# Nanobody substitutions against a Bdellovibrio STAS domain-containing protein

The target is a STAS domain-containing protein from Bdellovibrio.

Target sequence: MSVKVDHVILKDQNLARVSLAGLLENDEKALTELAIPAALDLHLHLEQLRGINSLGVRAFVNWSSKLKNPKIMIHDAPKAFVDQINMVDGFLPPQTRMRSFFVPYYSEATGEETQVQFTIGINFYLYEGQWKFSFPEVHDSRGNLMSVDIQPERYFRFLNKMK

Starting nanobody, numbered sequentially rather than by an antibody scheme: QVQLVESGGGSVQAGGSLRLSCAASGYTASDYPTGWFRQAPGKEREGVAALYPKAGKTYYADSVKGRFTVSLDNAKNTVYLQMNSLKPEDTALYYCAALLRSSGGSRSGIEKLYWGQGTQVTVSA

The predicted pose of the binder on its target:
Amino acid sequence: MSVKVDHVILKDQNLARVSLAGLLENDEKALTELAIPAALDLHLHLEQLRGINSLGVRAFVNWSSKLKNPKIMIHDAPKAFVDQINMVDGFLPPQTRMRSFFVPYYSEATGEETQVQFTIGINFYLYEGQWKFSFPEVHDSRGNLMSVDIQPERYFRFLNKMK
Amino acid sequence: QVQLVESGGGSVQAGGSLRLSCAASGYTASDYPTGWFRQAPGKEREGVAALYPKAGKTYYADSVKGRFTVSLDNAKNTVYLQMNSLKPEDTALYYCAALLRSSGGSRSGIEKLYWGQGTQVTVSA
């Protein structure tokens, strides 16, 4: 039911890594009780995050709005998390940047779905102040080309907050 | 098990050339995209080049376009990055990564990058 939260201090890299797994709900206490030094960069790893409900959004904002870490880097944000960034002003502090996130793809031919990691500098990057995108070609189990399962102009809007 | 091992880094004067190798094991390199990335001191890791073998396509960062070439040797299961006309700003730790499927036969899966350890490139003025 509750989110699983783990953290590790990587002193050699001057960073703290926080991993969230499961469903983020009324879990503010689990987040606020993390002993994360404010002097370190903070890296959030979200690959195992399956979802976030309205209580989870409040819990996350309450925690994240108080973060004083000089840089916050998001890794492997799932669609559910990206949707919250797009919908909720102030969901993330202003020092936050996106390293990677998932874009869902689907096959019209087979109904297959996959989550494809988009990574800064490869799949999305700034060129002359504008975000540019490179969509990887992904094939289903039958060899058919899969299509993105999002509206790019809506789904990628959050990146304009992270220039 | 999946493993990527970079080699071929070193020191070179500006204008020189190096060829990096990304030796892949545990998967067939011609089945999946491979990217080259770099991280300079004090900077974030950035993409440099990508090879999509099934589509026959390559992509390059604007800063390296025309100077760097990515290629694949199927027999050696190795992806190369040929770096010509090197500049001091190309100095960085270079990584290869492959976009691999991590699910074991489910109807939905995850495709993500699997990384090598990196090889240092230093370009002196």
């Amino acid at each position: 039911m509750s989110v699983k939260v783990d953290h590790v201090i990587l002193k050699d890299q001057n960073l703290a890594r926080v991993s969230l797994a499961g469903l983020l709900e009324n879990d503010e206490k689990a987040l606020t009780e993390l002993a994360i030094p404010a002097a370190l960069d903070l890296h959030l790893h979200l690959e195992q995050l399956r979802g976030i409900n309205s209580l989870g959004v409040r819990a996350f904002v309450n925690w994240s709005s108080k973060l004083k870490n000089p840089k916050i880097m998001i890794h492997d944000a799932p669609k559910a998390f990206v949707d919250q960034i797009n919908m909720v002003d102030g969901f993330l502090p202003p020092q936050t940047r996106m390293r990677s996130f998932f874009v869902p793809y689907y096959s019209e031919a087979t109904g297959e779905e996959t989550q494809v990691q988009f990574t800064i500098g490869i799949n999305f990057y700034l060129y002359e102040g504008q975000w540019k995108f490179s969509f990887p070609e992904v094939h289903d189990s039958r060899g058919n080309l899969m299509s993105v399962d999002i509206q790019p102009e809506r789904y990628f809007r959050f990146l304009n907050k992270m220039k | 098990q999946v493993q990527l091992v970079e080699s071929g880094g070193g020191s070179v004067q500006a204008g020189g050339s190096l060829r990096l190798s990304c030796a892949a094991s545990g998967y067939t390199a011609s089945d999946y995209p491979t990217g080259w990335f770099r991280q300079a001191p004090g900077k974030e890791r950035e993409g440099v080049a990508a090879l999509y073998p099934k589509a026959g396509k390559t992509y390059y960062a604007d800063s390296v376009k025309g100077r760097f070439t990515v290629s694949l040797d199927n027999a050696k299961n190795t992806v190369y990055l040929q770096m010509n006309s090197l500049k001091p700003e190309d100095t960085a730790l270079y990584y290869c990564a492959a976009l691999l499927r991590s699910s074991g036969g489910s109807r939905s899966g995850i495709e993500k990058l699997y990384w090598g350890q990196g090889t240092q490139v230093t370009v002196s003025a």

All structures and binding effects here are predicted by computer, and none is measured in a lab.

## Round 1: Y to G at position 52

Y52, in the binder's CDR2, rests against target P136. Replacing it with glycine makes no appreciable difference in silico, so the starting design stays. G52 has no stable contact and binder R101 loses a hydrogen bond, but binder P53 and K112 pick up packing on target H139 and F102, which may compensate.

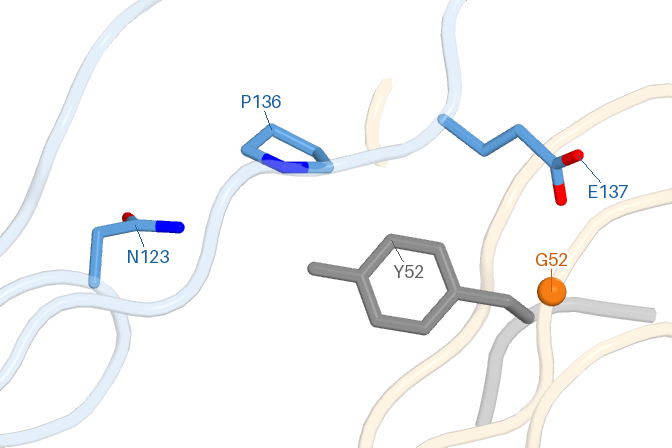
Y to G at position 52 near target N123, P136 and E137, with the old side chain gray, the new one orange and the target blue. These views use one predicted model apiece and draw its polar contacts as dashes; only those that persist from model to model count as bonds in the text.

## Round 2: S to K at position 108, G to Q at 109, L to S at 113

All three sit in CDR3. S108 touches target E113, while G109 hydrogen-bonds to target E113, T114 and Q115. L113 bonds through its backbone to target Q117 and packs against T119.

The variant underperforms the starting design by a wide margin in silico. No reliable binding mode emerges. Disturbed backbone pairing with the target strand is plausible, but no single substitution can be blamed.

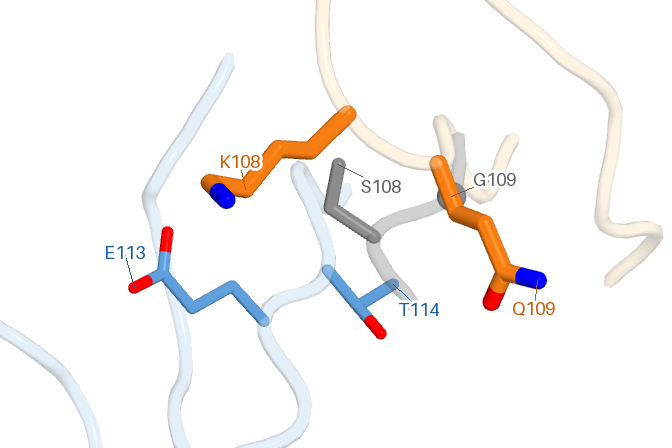
G to Q at 109 and S to K at 108, beside target E113 and T114.

## Round 3: G to E at position 109

This time G109, with its backbone bonds to the target strand, changes alone. The result underperforms in silico, and its placement is uncertain. Glutamate may crowd a spot suited to glycine, or be repelled by target E113.

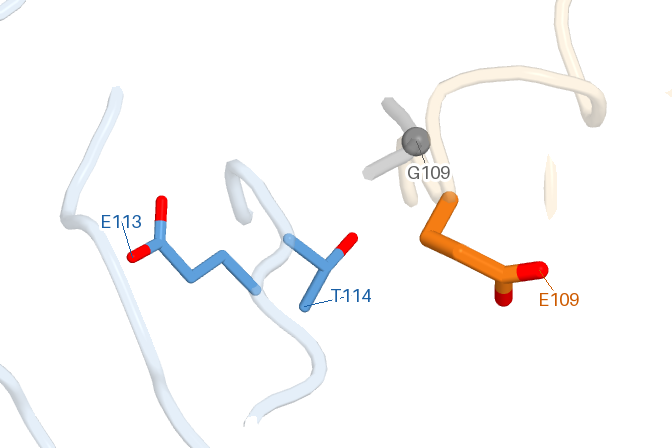
G to E at 109, beside target E113 and T114.

## Round 4: L to D at position 113

Aspartate replaces the leucine lying against target T119. In silico, it underperforms badly, with no dependable pose. A short, charged side chain probably cannot replace leucine's nonpolar packing and is costly to bury.

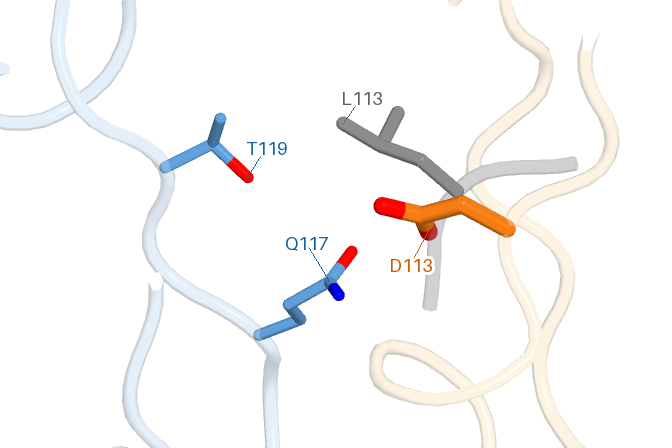
L to D at 113, overlaid on the earlier pose with target Q117 and T119.

## Round 5: L to K at position 99, S to E at 108

In CDR3, L99 contacts target P136 and S108 contacts target E113. The pair underperforms in silico and has no well-defined placement. Either a charge on a nonpolar patch or an acid next to E113 could be responsible.

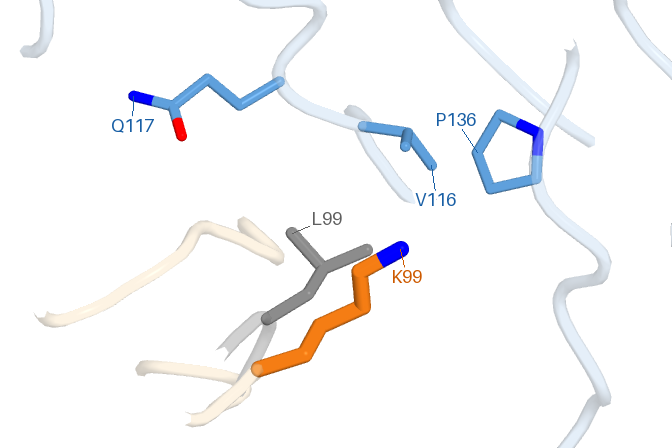
L to K at 99, near target V116, Q117 and P136.

## Round 6: S to G at position 106, S to K at 108

S106, also in CDR3, has no lasting target contact, while S108 lies against target E113. This variant outperforms the starting design in silico and becomes the best design so far.

G106 stays clear of the target, K108 packs on E113, and binder K112 now reaches target F102. Lysine may suit its acidic neighbor, although no salt bridge appears, and glycine may help the loop turn. Both are carried forward.

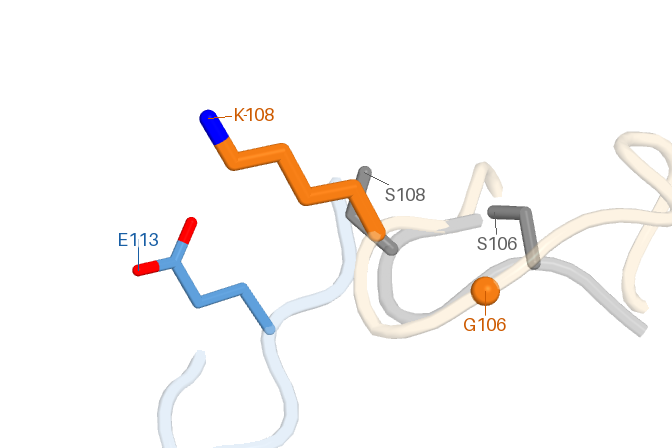
S to K at 108 and S to G at 106, with target E113.

## Round 7: P to V at position 33, L to Q at 99, E to Q at 111

P33 in CDR1 grazes target E137, and L99 touches target V116 and P136. In CDR3, E111 pairs its backbone with target Q115 and Q117 and packs on V116.

The variant ties with the best design so far in silico and is not kept. V33 brushes target I122, Q99 bonds to the Q117 backbone, and Q111 preserves the glutamate's contacts. Gains and losses elsewhere may cancel, and the charge at 111 looks dispensable.

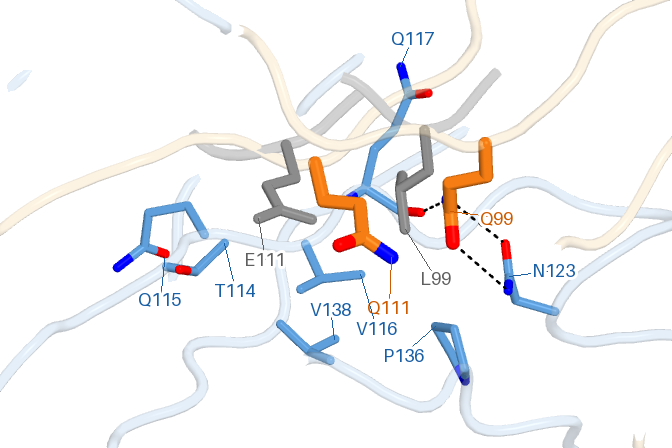
E to Q at 111 and L to Q at 99, near target Q115, V116, Q117 and P136.

## Round 8: R to S at position 101, I to T at 110, L to F at 113

Within CDR3, R101 lightly touches target E112, T114 and H139, I110 sits on target F102, and L113 bonds to target Q117. Together the substitutions underperform heavily in silico. With no trustworthy pose, weaker packing at 110 and crowding at 113 are only guesses.

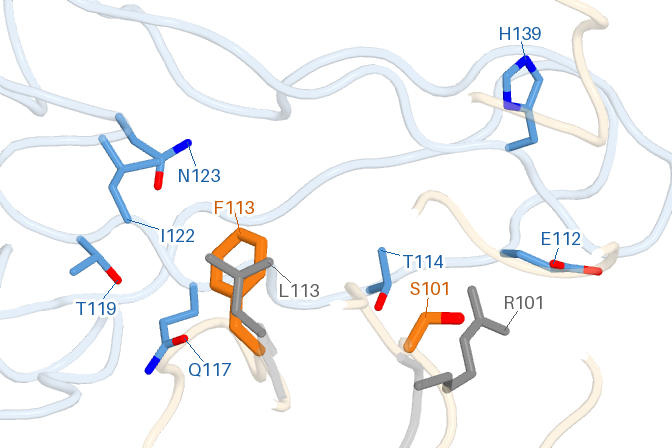
L to F at 113 and R to S at 101, overlaid on the earlier pose with target T114, Q117, T119 and H139.

## Round 9: Y to Q at position 52, K to L at 108, L to I at 113

Y52 now lies against target E137, K108 against target E113, and L113 retains its bond to Q117. This set underperforms severely in silico, without a settled binding mode. Isoleucine branches closer to the backbone than leucine and may fit poorly, but the other two changes could matter as much.

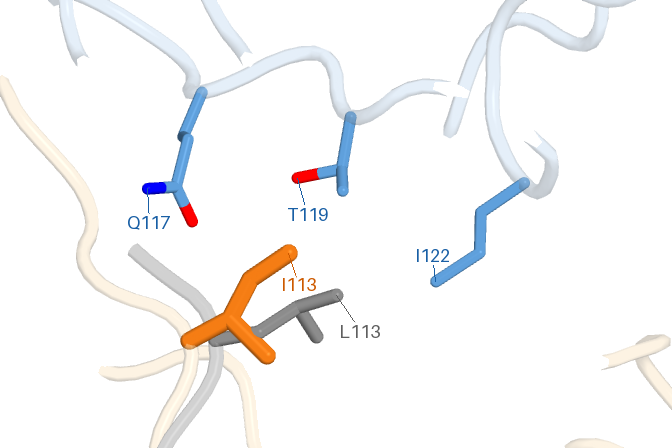
L to I at 113, overlaid on the earlier pose with target Q117, T119 and I122.

## Round 10: T to S at position 34

T34 in CDR1 makes no sustained contact with the target. Serine outperforms it in silico and is kept in the best design so far.

S34 makes no contact either, but binder K54 now packs on target H139, and binder R101 forms a salt bridge with target E112. The effect seems indirect, perhaps a small repositioning of the loops.

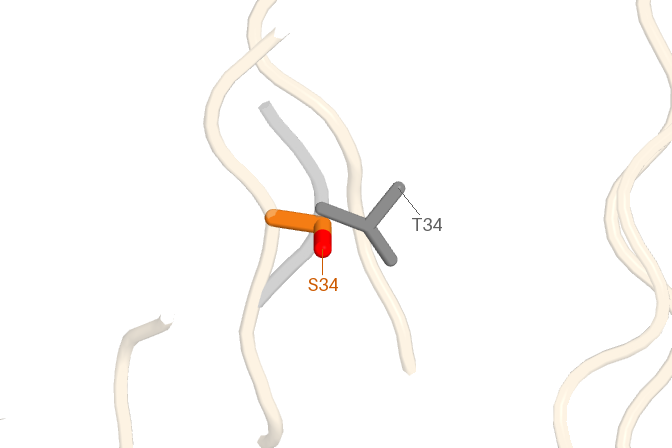
T to S at 34, with no target residue close enough to draw.

## Round 11: Y to H at position 32, A to Q at 55, E to I at 111

Y32 in CDR1 has no stable contact, and A55 in CDR2 only skims target E137 and H139. E111 packs on target T114 and V116 while pairing with the strand.

The trio outperforms the best design so far by a large margin in silico, and all three are carried forward. I111 keeps the backbone bonds and extends its packing to target V138, while Q55 bonds to the backbone of target F135. H32 makes no steady contact. The pose shifts, trading the salt bridge between binder K57 and target E137 for one between framework E44 and target K71.

Isoleucine favors strands and plausibly suits the two target valines better than glutamate does, though its contribution is not isolated.

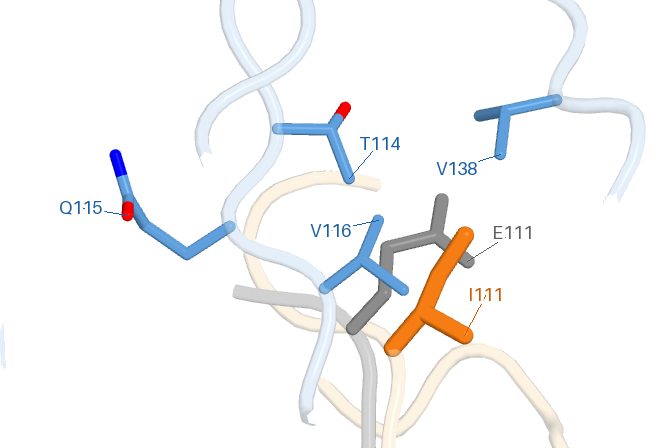
E to I at 111, among target T114, Q115, V116 and V138.

## Round 12: L to H at position 99, K to L at 112

L99 rests on target P136, and K112 in CDR3 rests on target Q117. In silico, this pair underperforms sharply. H99 bonds to target N123 and the Q117 backbone, L112 moves onto target F102, and binder G109 loses its pairing with Q115. The new contacts apparently do not repay the lost packing and strand bond.

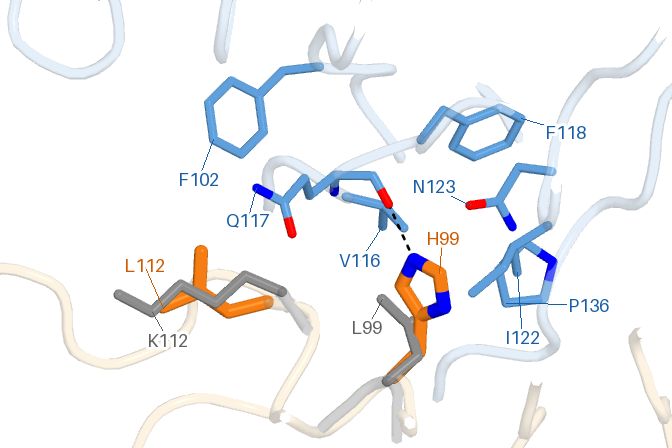
L to H at 99 and K to L at 112, near target F102, Q117, N123 and P136.

## Round 13: L to Y at position 113

L113 now packs on both T119 and I122 of the target. Tyrosine greatly underperforms it in silico. Y113 keeps the Q117 bond and T119 contact and adds a hydrogen bond to target N123, but leaves I122. The pose shifts, and framework E44 and R45 lose their contacts, suggesting that the ring is too large to sit as leucine does.

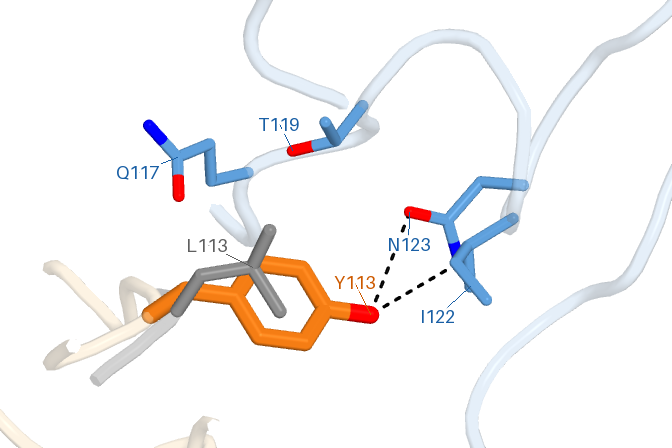
L to Y at 113, with target Q117, T119, I122 and N123.

## Round 14: Y to N at position 52, G to T at 109, I to V at 111

In the current pose, Y52 packs on target I122, S134 and P136 and hydrogen-bonds to I122, S134 and N123. G109 pairs with target Q115, and I111 covers T114, V116 and V138.

The combination underperforms markedly in silico. T109 adds bonds to T114, but N52 has no stable contact, V111 no longer packs on T114, and the pose moves. Y52, dispensable in round 1, may matter more now that it is so engaged.

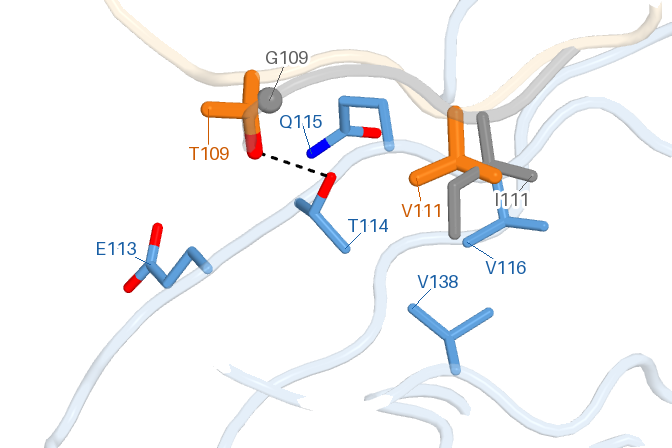
I to V at 111 and G to T at 109, near target T114, Q115, V116 and V138.

## Round 15: L to W at position 99, R to I at 101

L99 contacts target P136, and R101 hydrogen-bonds to target T114 and the H139 backbone. The variant underperforms drastically in silico, with no credible pose. Tryptophan may be too bulky, and isoleucine's side chain cannot supply arginine's hydrogen bonds.

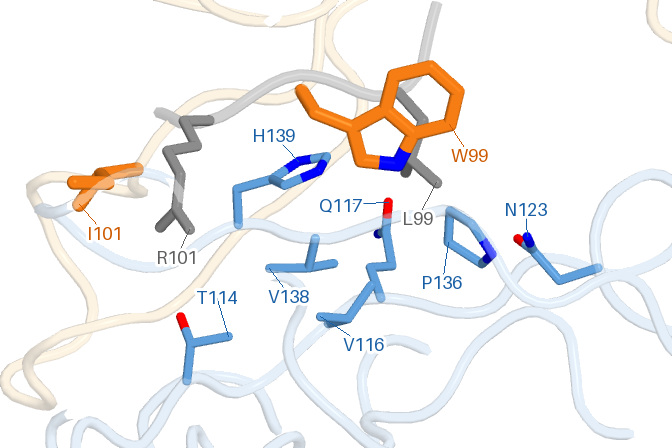
L to W at 99 and R to I at 101, near target T114, P136 and H139.

## Round 16: G to M at position 35, G to L at 109, I to F at 111

G35 in CDR1 just reaches target I122, G109 pairs with Q115, and I111 packs on T114, V116 and V138. These larger replacements underperform in silico.

F111 keeps isoleucine's contacts, but L109 swaps the Q115 pairing for a bond to T114. M35 packs on I122 while binder Y52 loses it, so the added bulk may displace existing contacts as the pose shifts.

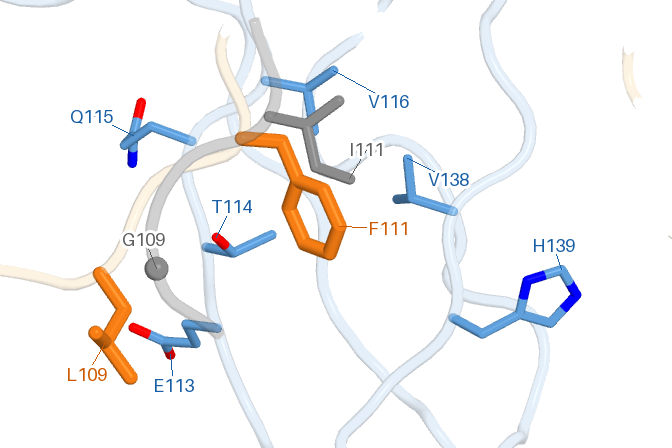
I to F at 111 and G to L at 109, near target T114, Q115, V116 and V138.

## Round 17: G to L at position 35, K to H at 54, I to N at 110

G35 lies at the edge of target I122, K54 in CDR2 brushes target E137 and H139, and I110 packs on F102. In silico, the variant underperforms substantially.

H54 packs on H139, and N110 bonds to target E47 while still touching F102. L35 contacts I122, but binder A50 and Y52 lose interactions with it. Crowding there, or a polar group against the F102 ring, could explain the drop.

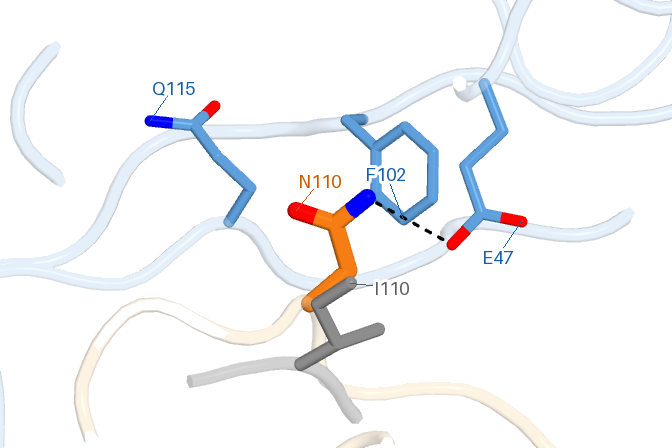
I to N at 110, with target E47, F102 and Q115.

## The final design and what the target wants

The best design overall comes from round 11 and far outperforms the start in silico, with a confidently predicted interface. It carries H32, S34, Q55, G106, K108 and I111.

Final sequence: QVQLVESGGGSVQAGGSLRLSCAASGYTASDHPSGWFRQAPGKEREGVAALYPKQGKTYYADSVKGRFTVSLDNAKNTVYLQMNSLKPEDTALYYCAALLRSSGGGRKGIIKLYWGQGTQVTVSA

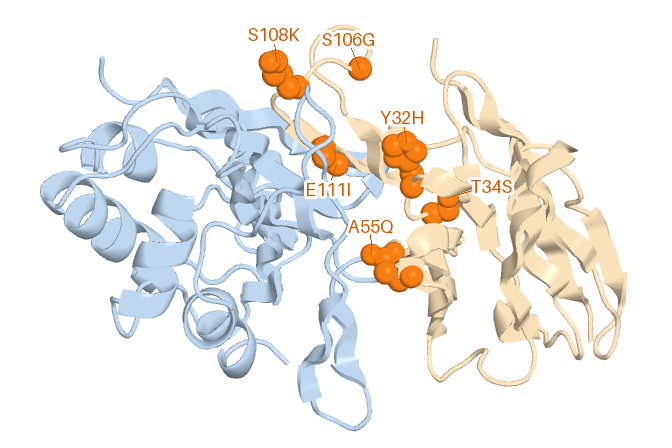
The final complex, with the target pale blue, the binder pale orange and the substituted side chains as orange spheres.

The predictions favor a CDR3 that pairs its backbone with target Q115 and Q117 through binder positions 109, 111 and 113. Glycine at 109 and leucine at 113 have the firmest support, since replacing either alone lowers predicted binding. With less certainty, they favor nonpolar side chains at 110 against target F102 and at 111 against V116 and V138, leucine at 99 on P136, and arginine at 101 for hydrogen bonding.

Around target I122, the modelled interface relies on binder F37, A50, Y52, Y59 and L113, with Q55 bonding to the nearby F135 backbone. Serine at 34 appears to help indirectly, and lysine at 108 is compatible with target E113.

The predictions argue against acids at binder 109 or 113, a ring at 113, and probably bulk at 35 or 109. They also suggest that an extra hydrogen bond is a poor trade when it disturbs the strand pairing or the packing around I122.